Student: The target is methylated-DNA-[protein]-cysteine S-methyltransferase, DNA-binding domain protein: MNKVLNEKLINQILSVVACIPVGKVATYGQIAQLIGRERNARLVGRVLSQAELYGKFPCHRVVNSAGRLAPAWEEQRHLLWAEGVTFKTNGCVDLKKHQWKPTDISKV

The starting antibody Fv, with heavy (HC) and light (LC) chains each numbered sequentially, is: VH: EVTLKESGPALVKPTQTLTLTCTFSGFEDNDDEEEMGWIRQPPGKALEWLANINFDNTKYYNPSLKNRLTISKDTSKNQVVLTMTNMDPVDTATYYCARTILLFIPVWGQGTMVTVSS VL: DIQMTQSPSSLSASVGDRVTITCLASEDFGYVPAWYQQKPGKAPKLLIYAHNQLISGVPSRFSGSGSGTDYTLTISSLQPEDFATYYCQQSFLLLLTFGGGTKVEIK

The two are predicted to dock like this:
Amino acid sequence: MNKVLNEKLINQILSVVACIPVGKVATYGQIAQLIGRERNARLVGRVLSQAELYGKFPCHRVVNSAGRLAPAWEEQRHLLWAEGVTFKTNGCVDLKKHQWKPTDISKV
Amino acid sequence: EVTLKESGPALVKPTQTLTLTCTFSGFEDNDDEEEMGWIRQPPGKALEWLANINFDNTKYYNPSLKNRLTISKDTSKNQVVLTMTNMDPVDTATYYCARTILLFIPVWGQGTMVTVSS
Amino acid sequence: DIQMTQSPSSLSASVGDRVTITCLASEDFGYVPAWYQQKPGKAPKLLIYAHNQLISGVPSRFSGSGSGTDYTLTISSLQPEDFATYYCQQSFLLLLTFGGGTKVEIK
């Protein structure tokens, strides 16, 4: 039986998502860049839609490049708000305050 | 500069519970990405990962040792604690505290030797 | 569970030799390998992460490559300070696994 998604890519994406700190967000493009697939931001979204098949992951901490939340996911806003994330008047996350800036491994 | 220091050498008798404490320091401002773990190495043998605890207190354990391990974090003391129950002479090893970033291990403690002997 | 087979388990080589160490995963579950160097009596040090990214300060004679289940660490011209044991490491859904190690001895 053919799998819908490459399990290697699933592992790479979900491993990065699991590292997003409480109170921070990452964009789909940012995650794609971190795994070396910067042109595949849509693929990140597709993997996240299936994340429950692989475990409990903080997918609510992933937003689009403007800080917009996933459509039709009412709980996402509440989850982020409970973590201290703030929003602009247009409903997007304030990325200037909350976008995750991962530690550069090479400099540690 | 991040530094990690394990509790000093320990002598433990078979069946007893081992408790190891790692004290960490030198994290920069806004270092809420503290993911910590433990790795062990029996004398002359390979590295074996034991457990990780991430920033939101999610815990991951080596499946072969899951029933014997507990990892916890006390951020107020800058400490990560590992307990391992029912120790046996085969558990004699150097135990390393480590900082993980994106599941890589760029920072290791110096290690502490734990000897399990009657 | 992913099993990691590292080969050879040991080798002897001369200064200036090209050394290649392999790490084979039992399945291609998209692991992200890292390579560590450990000298006797010392903690391991991360050399390479994300299969081919060198840590700052690691000499350019070290390189990582590979794909699928097969990954390699290469030392292009072995130096006396490179005698050590080398470990590969991967992760699968947040579980970490090390290879068995390769001891490099310099003649």

Tutor: All structures and binding changes here are computed predictions, not laboratory measurements.

Student: Is the starting design, our parent, improved by HC T58F + LC Y31F? HC Thr58 has no steady contact, and LC Tyr31 grazes target Asn11.

Tutor: It appears not; predicted binding hardly changes, so the parent stays. HC Phe58 only brushes target Lys56, and LC Phe31 skims target Asn11, Gln12 and Ser15. New LC contacts with target Lys8 and Gln12 may offset HC Phe55 leaving target Pro21.

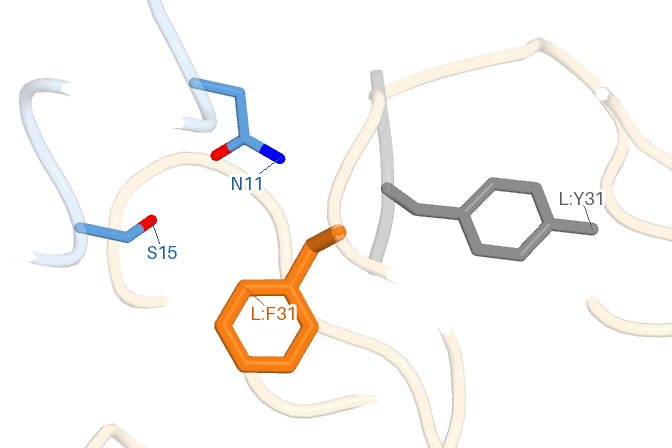
LC Y31F is shown near target Asn11 and Ser15, with the old side chain gray, the new orange and target residues blue. Throughout, dashed lines are the polar contacts of just the one model drawn; only those that persist from model to model count as bonds in the text.

Student: Compare HC L102F + LC F29L with the parent, where HC Leu102 nestles against target Val16, Cys19, Trp100 and Ile105, and LC Phe29 meets target Glu7 and Asn11. Which is predicted to bind more tightly?

Tutor: The parent comes out ahead in the predictions. A ring may crowd that hydrophobic patch, or LC Leu29 may pack less well; either change could be responsible.

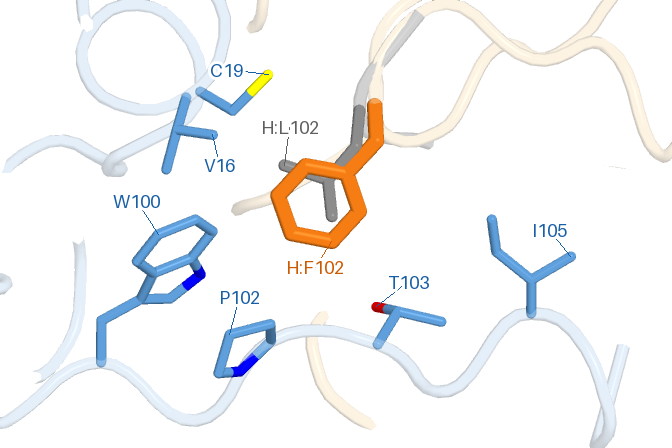
HC L102F is shown with target Val16, Cys19, Trp100 and Ile105.

Student: Should LC L93S go into affinity maturation? LC Leu93 rests against target Tyr54, and its backbone hydrogen-bonds to target Asn11.

Tutor: No; it greatly undermines predicted binding. The design has no reliable placement to inspect, but serine is probably too small and polar to cover the tyrosine ring.

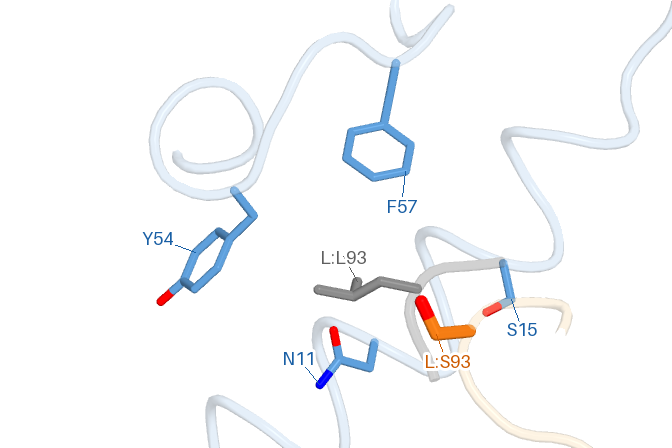
LC L93S is shown with target Asn11, Tyr54 and Phe57.

Student: Label HC E33G + LC G30D as gain, loss or neutral. HC Glu33 lies against target Pro21, Trp100 and Pro102 and hydrogen-bonds to target Thr103. LC Gly30 skims target Lys8, Asn11 and Gln12.

Tutor: A predicted loss. Glycine may loosen the HC loop, or aspartate may lack room in the LC loop.

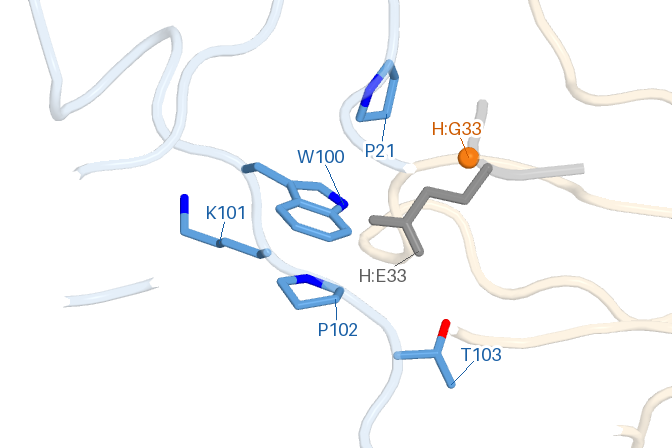
HC E33G is shown with target Pro21, Trp100, Pro102 and Thr103.

Student: HC E33I + HC D56S replaces that same glutamate and an aspartate salt-bridged to target Arg61. Does it improve the binder?

Tutor: It appears not; modelled binding is about the same, and the parent stays. HC Ile33 makes no lasting contact, HC Ser56 just reaches target Val22 and Arg61, and HC Leu102 leaves target Ile105. Neither acid seems essential.

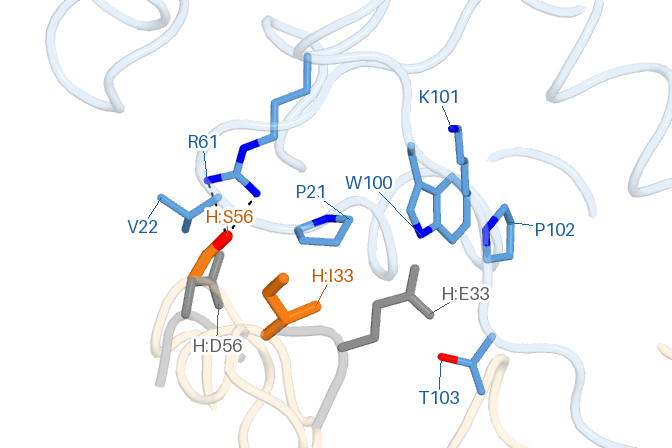
HC E33I + HC D56S is shown with target Pro21, Val22, Arg61 and Thr103.

Student: Which is expected to bind more tightly, LC F29V + LC S91N or the parent? Both original residues make backbone hydrogen bonds to target Asn11, and LC Phe29 leans on target Glu7.

Tutor: The parent, by a wide predicted margin. The new contacts are uncertain, but either change might distort the loops around target Asn11.

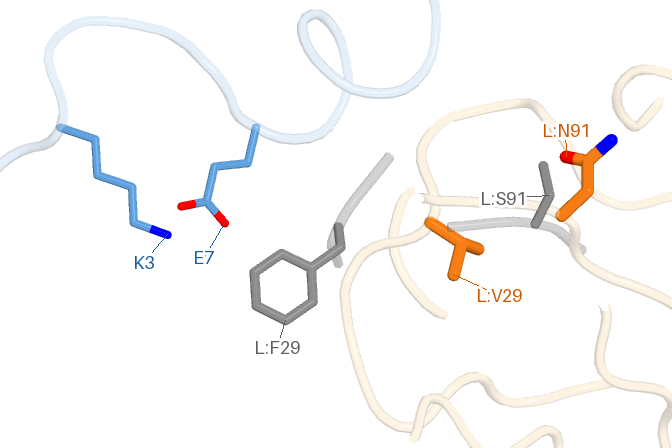
LC F29V + LC S91N is laid onto the parent's pose near target Lys3 and Glu7.

Student: Should LC Y31F alone go into maturation? The tyrosine only grazes target Asn11.

Tutor: Optional; predicted binding seems unaffected, and it is not kept. LC Phe31 grazes the same residue, suggesting the hydroxyl matters little. LC Asp28 gains packing against target Lys8, and LC Gly30 a backbone hydrogen bond to target Gln12, without evident benefit.

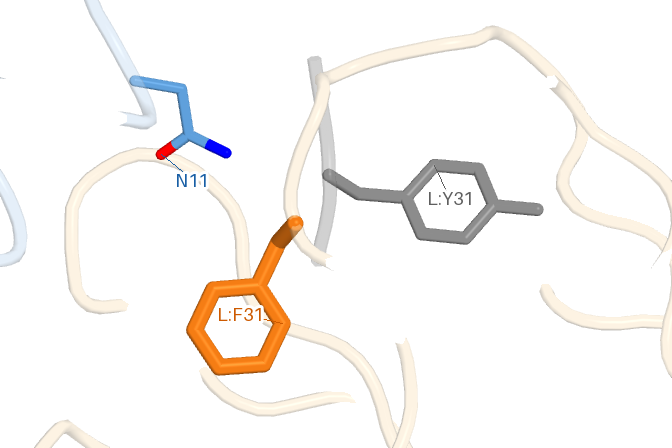
LC Y31F is shown beside target Asn11.

Student: Is HC D56I a gain, a loss or neutral? It replaces the salt-bridge partner of target Arg61.

Tutor: A large predicted loss. The missing bridge hardly explains it, since serine is tolerated here alongside HC E33I. Perhaps branched, nonpolar isoleucine suits neither the loop's shape nor its polar surroundings.

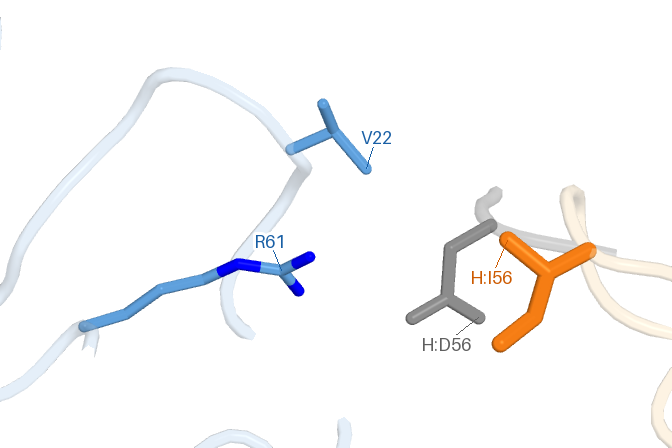
HC D56I is shown with target Val22 and Arg61.

Student: Is the binder improved by HC F55I + LC G30H? HC Phe55 sits against target Pro21, and LC Gly30 skims target Lys8, Asn11 and Gln12.

Tutor: It appears not; predicted binding worsens sharply, leaving no dependable model of the complex. Histidine may crowd the target helix, though the isoleucine could also be responsible.

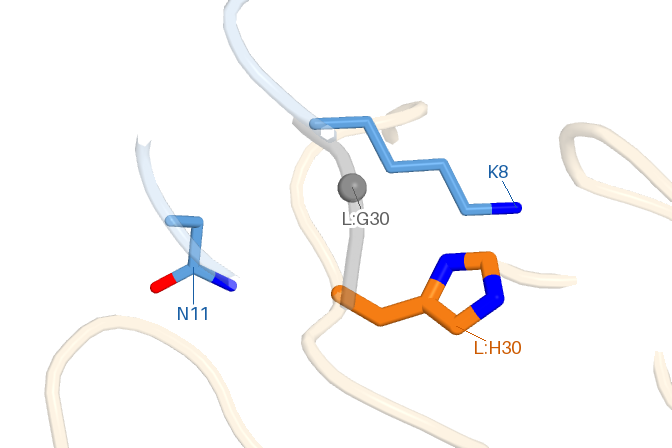
LC G30H is shown with target Lys8 and Asn11.

Student: Compare LC S56M + LC L93R with the parent, where LC Ser56 brushes target Ser106 and LC Leu93 meets target Tyr54 and Asn11. Which has the tighter modelled binding?

Tutor: The parent is predicted to be far ahead. As with LC L93S, losing leucine's nonpolar packing is a plausible cause, though methionine may contribute.

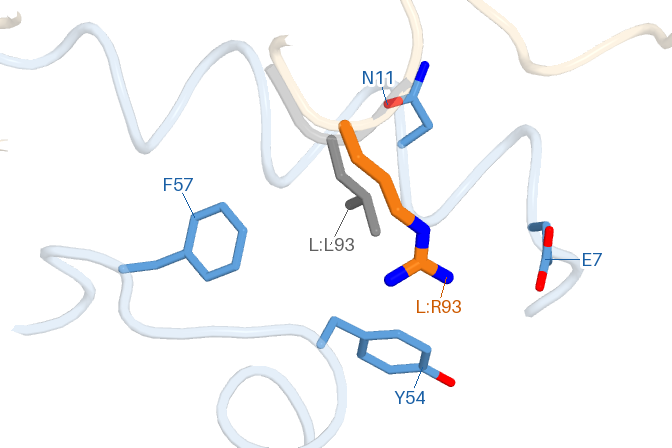
LC L93R is shown with target Glu7, Asn11, Tyr54 and Phe57.

Student: Should HC F55G + HC T58F go into maturation? HC Phe55 covers target Pro21, while HC Thr58 has no consistent partner.

Tutor: Yes; it greatly boosts predicted binding and becomes the parent. HC Phe58 settles against target Ala18, Phe57 and Pro58, while HC Gly55 just brushes target Val22. HC Asn54 now hydrogen-bonds to the backbone of target Ala18 and Ile20, and HC Leu103 reaches target Cys19. The salt bridge to target Arg61 disappears, as does LC Phe29's packing against target Glu7.

HC T58F brings no gain alongside LC Y31F, so glycine may let the loop rearrange and seat the ring. Without HC F55G alone, the credit cannot be divided.

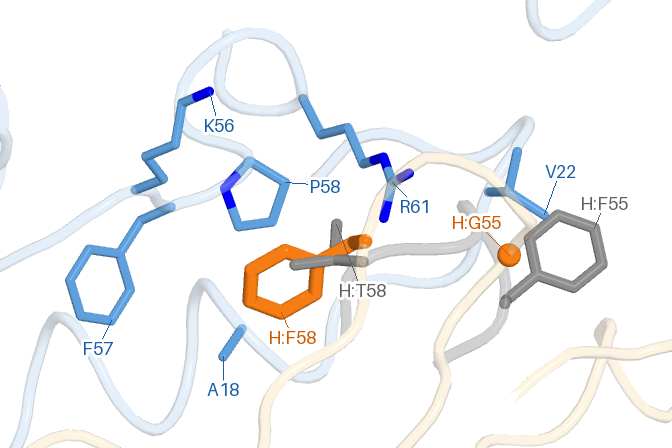
HC F55G + HC T58F is shown near target Ala18, Val22, Phe57 and Pro58, with the old binder laid onto the new pose.

Student: Label LC G30Y as gain, loss or neutral. In this parent, the glycine's backbone hydrogen-bonds to target Gln12.

Tutor: A large computed loss. Glycine probably allows a close approach or backbone shape that tyrosine prevents. That also fits the designs with aspartate or histidine here, though each carries a second change.

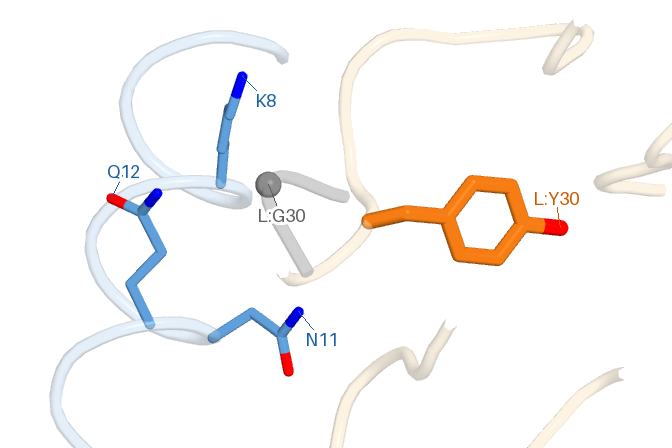
LC G30Y is shown with target Lys8, Asn11 and Gln12.

Student: Does HC N54D improve the binder? The asparagine hydrogen-bonds to the backbone of target Ala18 and Ile20.

Tutor: It appears not; modelled binding falls steeply. Asparagine's amide can donate hydrogen bonds to backbone carbonyls. Charged aspartate, though similar in size, cannot, and would probably repel them.

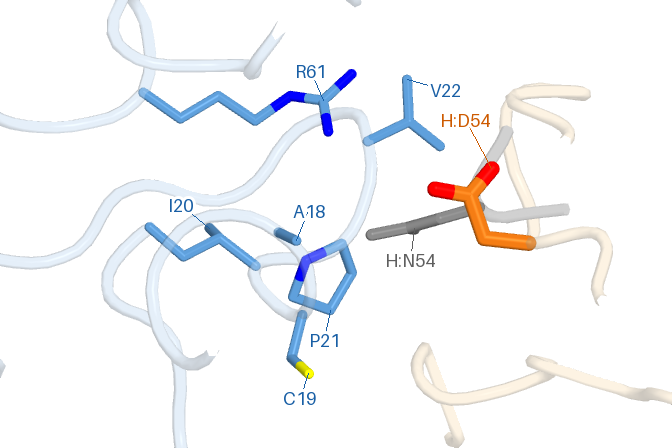
HC N54D is shown with target Ala18, Cys19 and Ile20.

Student: Which is predicted to bind more tightly, HC F58D + HC I101K or the parent? HC Phe58 contacts target Ala18, Phe57 and Pro58, and HC Ile101 contacts target Thr103 and Ile105.

Tutor: The predictions strongly favor the parent. Both changes put charge against largely nonpolar surfaces, where shedding water is probably costly, but their effects cannot be separated.

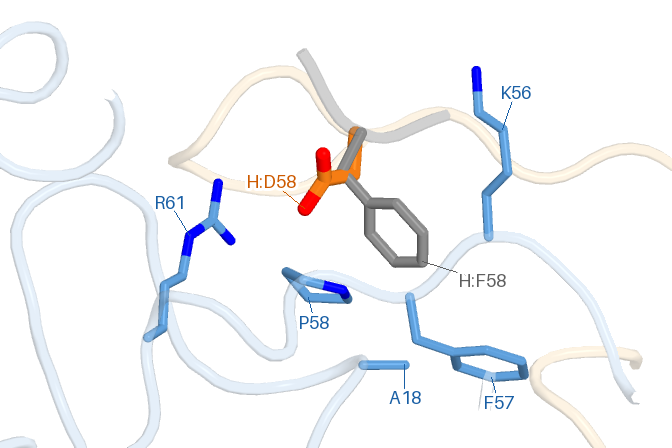
HC F58D is laid onto the parent's pose near target Ala18, Phe57 and Pro58.

Student: Should LC F92Y go into maturation? The phenylalanine rests against target Asn11.

Tutor: Yes; it boosts predicted binding and is carried forward. LC Tyr92 keeps that contact and adds packing and a hydrogen bond to target Glu7, presumably through its hydroxyl, which may explain the gain. LC Phe29 also returns to target Glu7, and the like-charged LC Glu27 no longer sits close to it. These gains apparently outweigh losing LC Asp28's packing against target Lys8 and LC Gly30's bond to target Gln12.

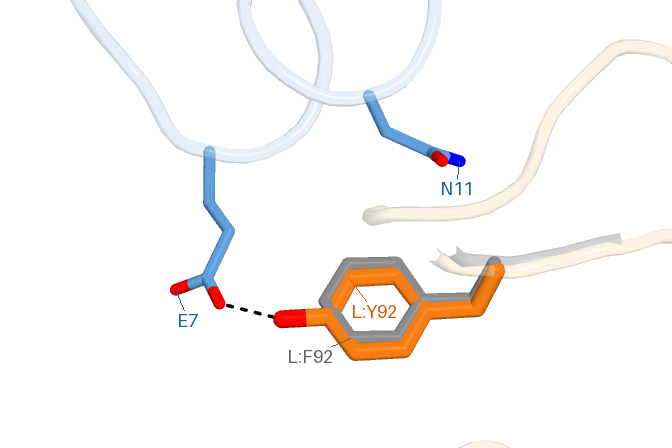
LC F92Y is shown with target Glu7 and Asn11.

Student: Which design ranks best overall?

Tutor: HC F55G + HC T58F + LC F92Y, which has a confidently modelled interface and is predicted to bind far better than the start: VH: EVTLKESGPALVKPTQTLTLTCTFSGFEDNDDEEEMGWIRQPPGKALEWLANINGDNFKYYNPSLKNRLTISKDTSKNQVVLTMTNMDPVDTATYYCARTILLFIPVWGQGTMVTVSS VL: DIQMTQSPSSLSASVGDRVTITCLASEDFGYVPAWYQQKPGKAPKLLIYAHNQLISGVPSRFSGSGSGTDYTLTISSLQPEDFATYYCQQSYLLLLTFGGGTKVEIK

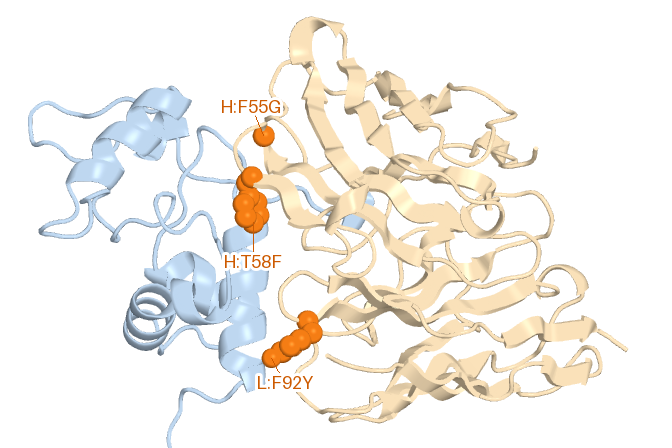
The final complex shows the target pale blue, the binder pale orange and side chains differing from the start as orange spheres.

Student: What does this target want from a binder?

Tutor: The predictions favor nonpolar packing in several places. An aromatic HC Phe58, paired with flexible HC Gly55, covers target Ala18, Phe57 and Pro58. The hydrophobic stretch from HC Ile101 to HC Phe104 meets target Cys19, Trp100 and Ile105, and LC Leu93 covers target Tyr54.

They also favor well-placed hydrogen bonds: HC Asn54's amide to the target backbone, LC Tyr92 to target Glu7, and the backbones of LC Phe29, LC Ser91 and LC Leu93 to target Asn11.

They argue against bulk in place of LC Gly30, aspartate at HC 54, serine at LC 93 and, at least in the starting loop, isoleucine at HC 56. Charge at HC 58, HC 101 or LC 93 also looks unfavorable, though that evidence comes only from paired changes.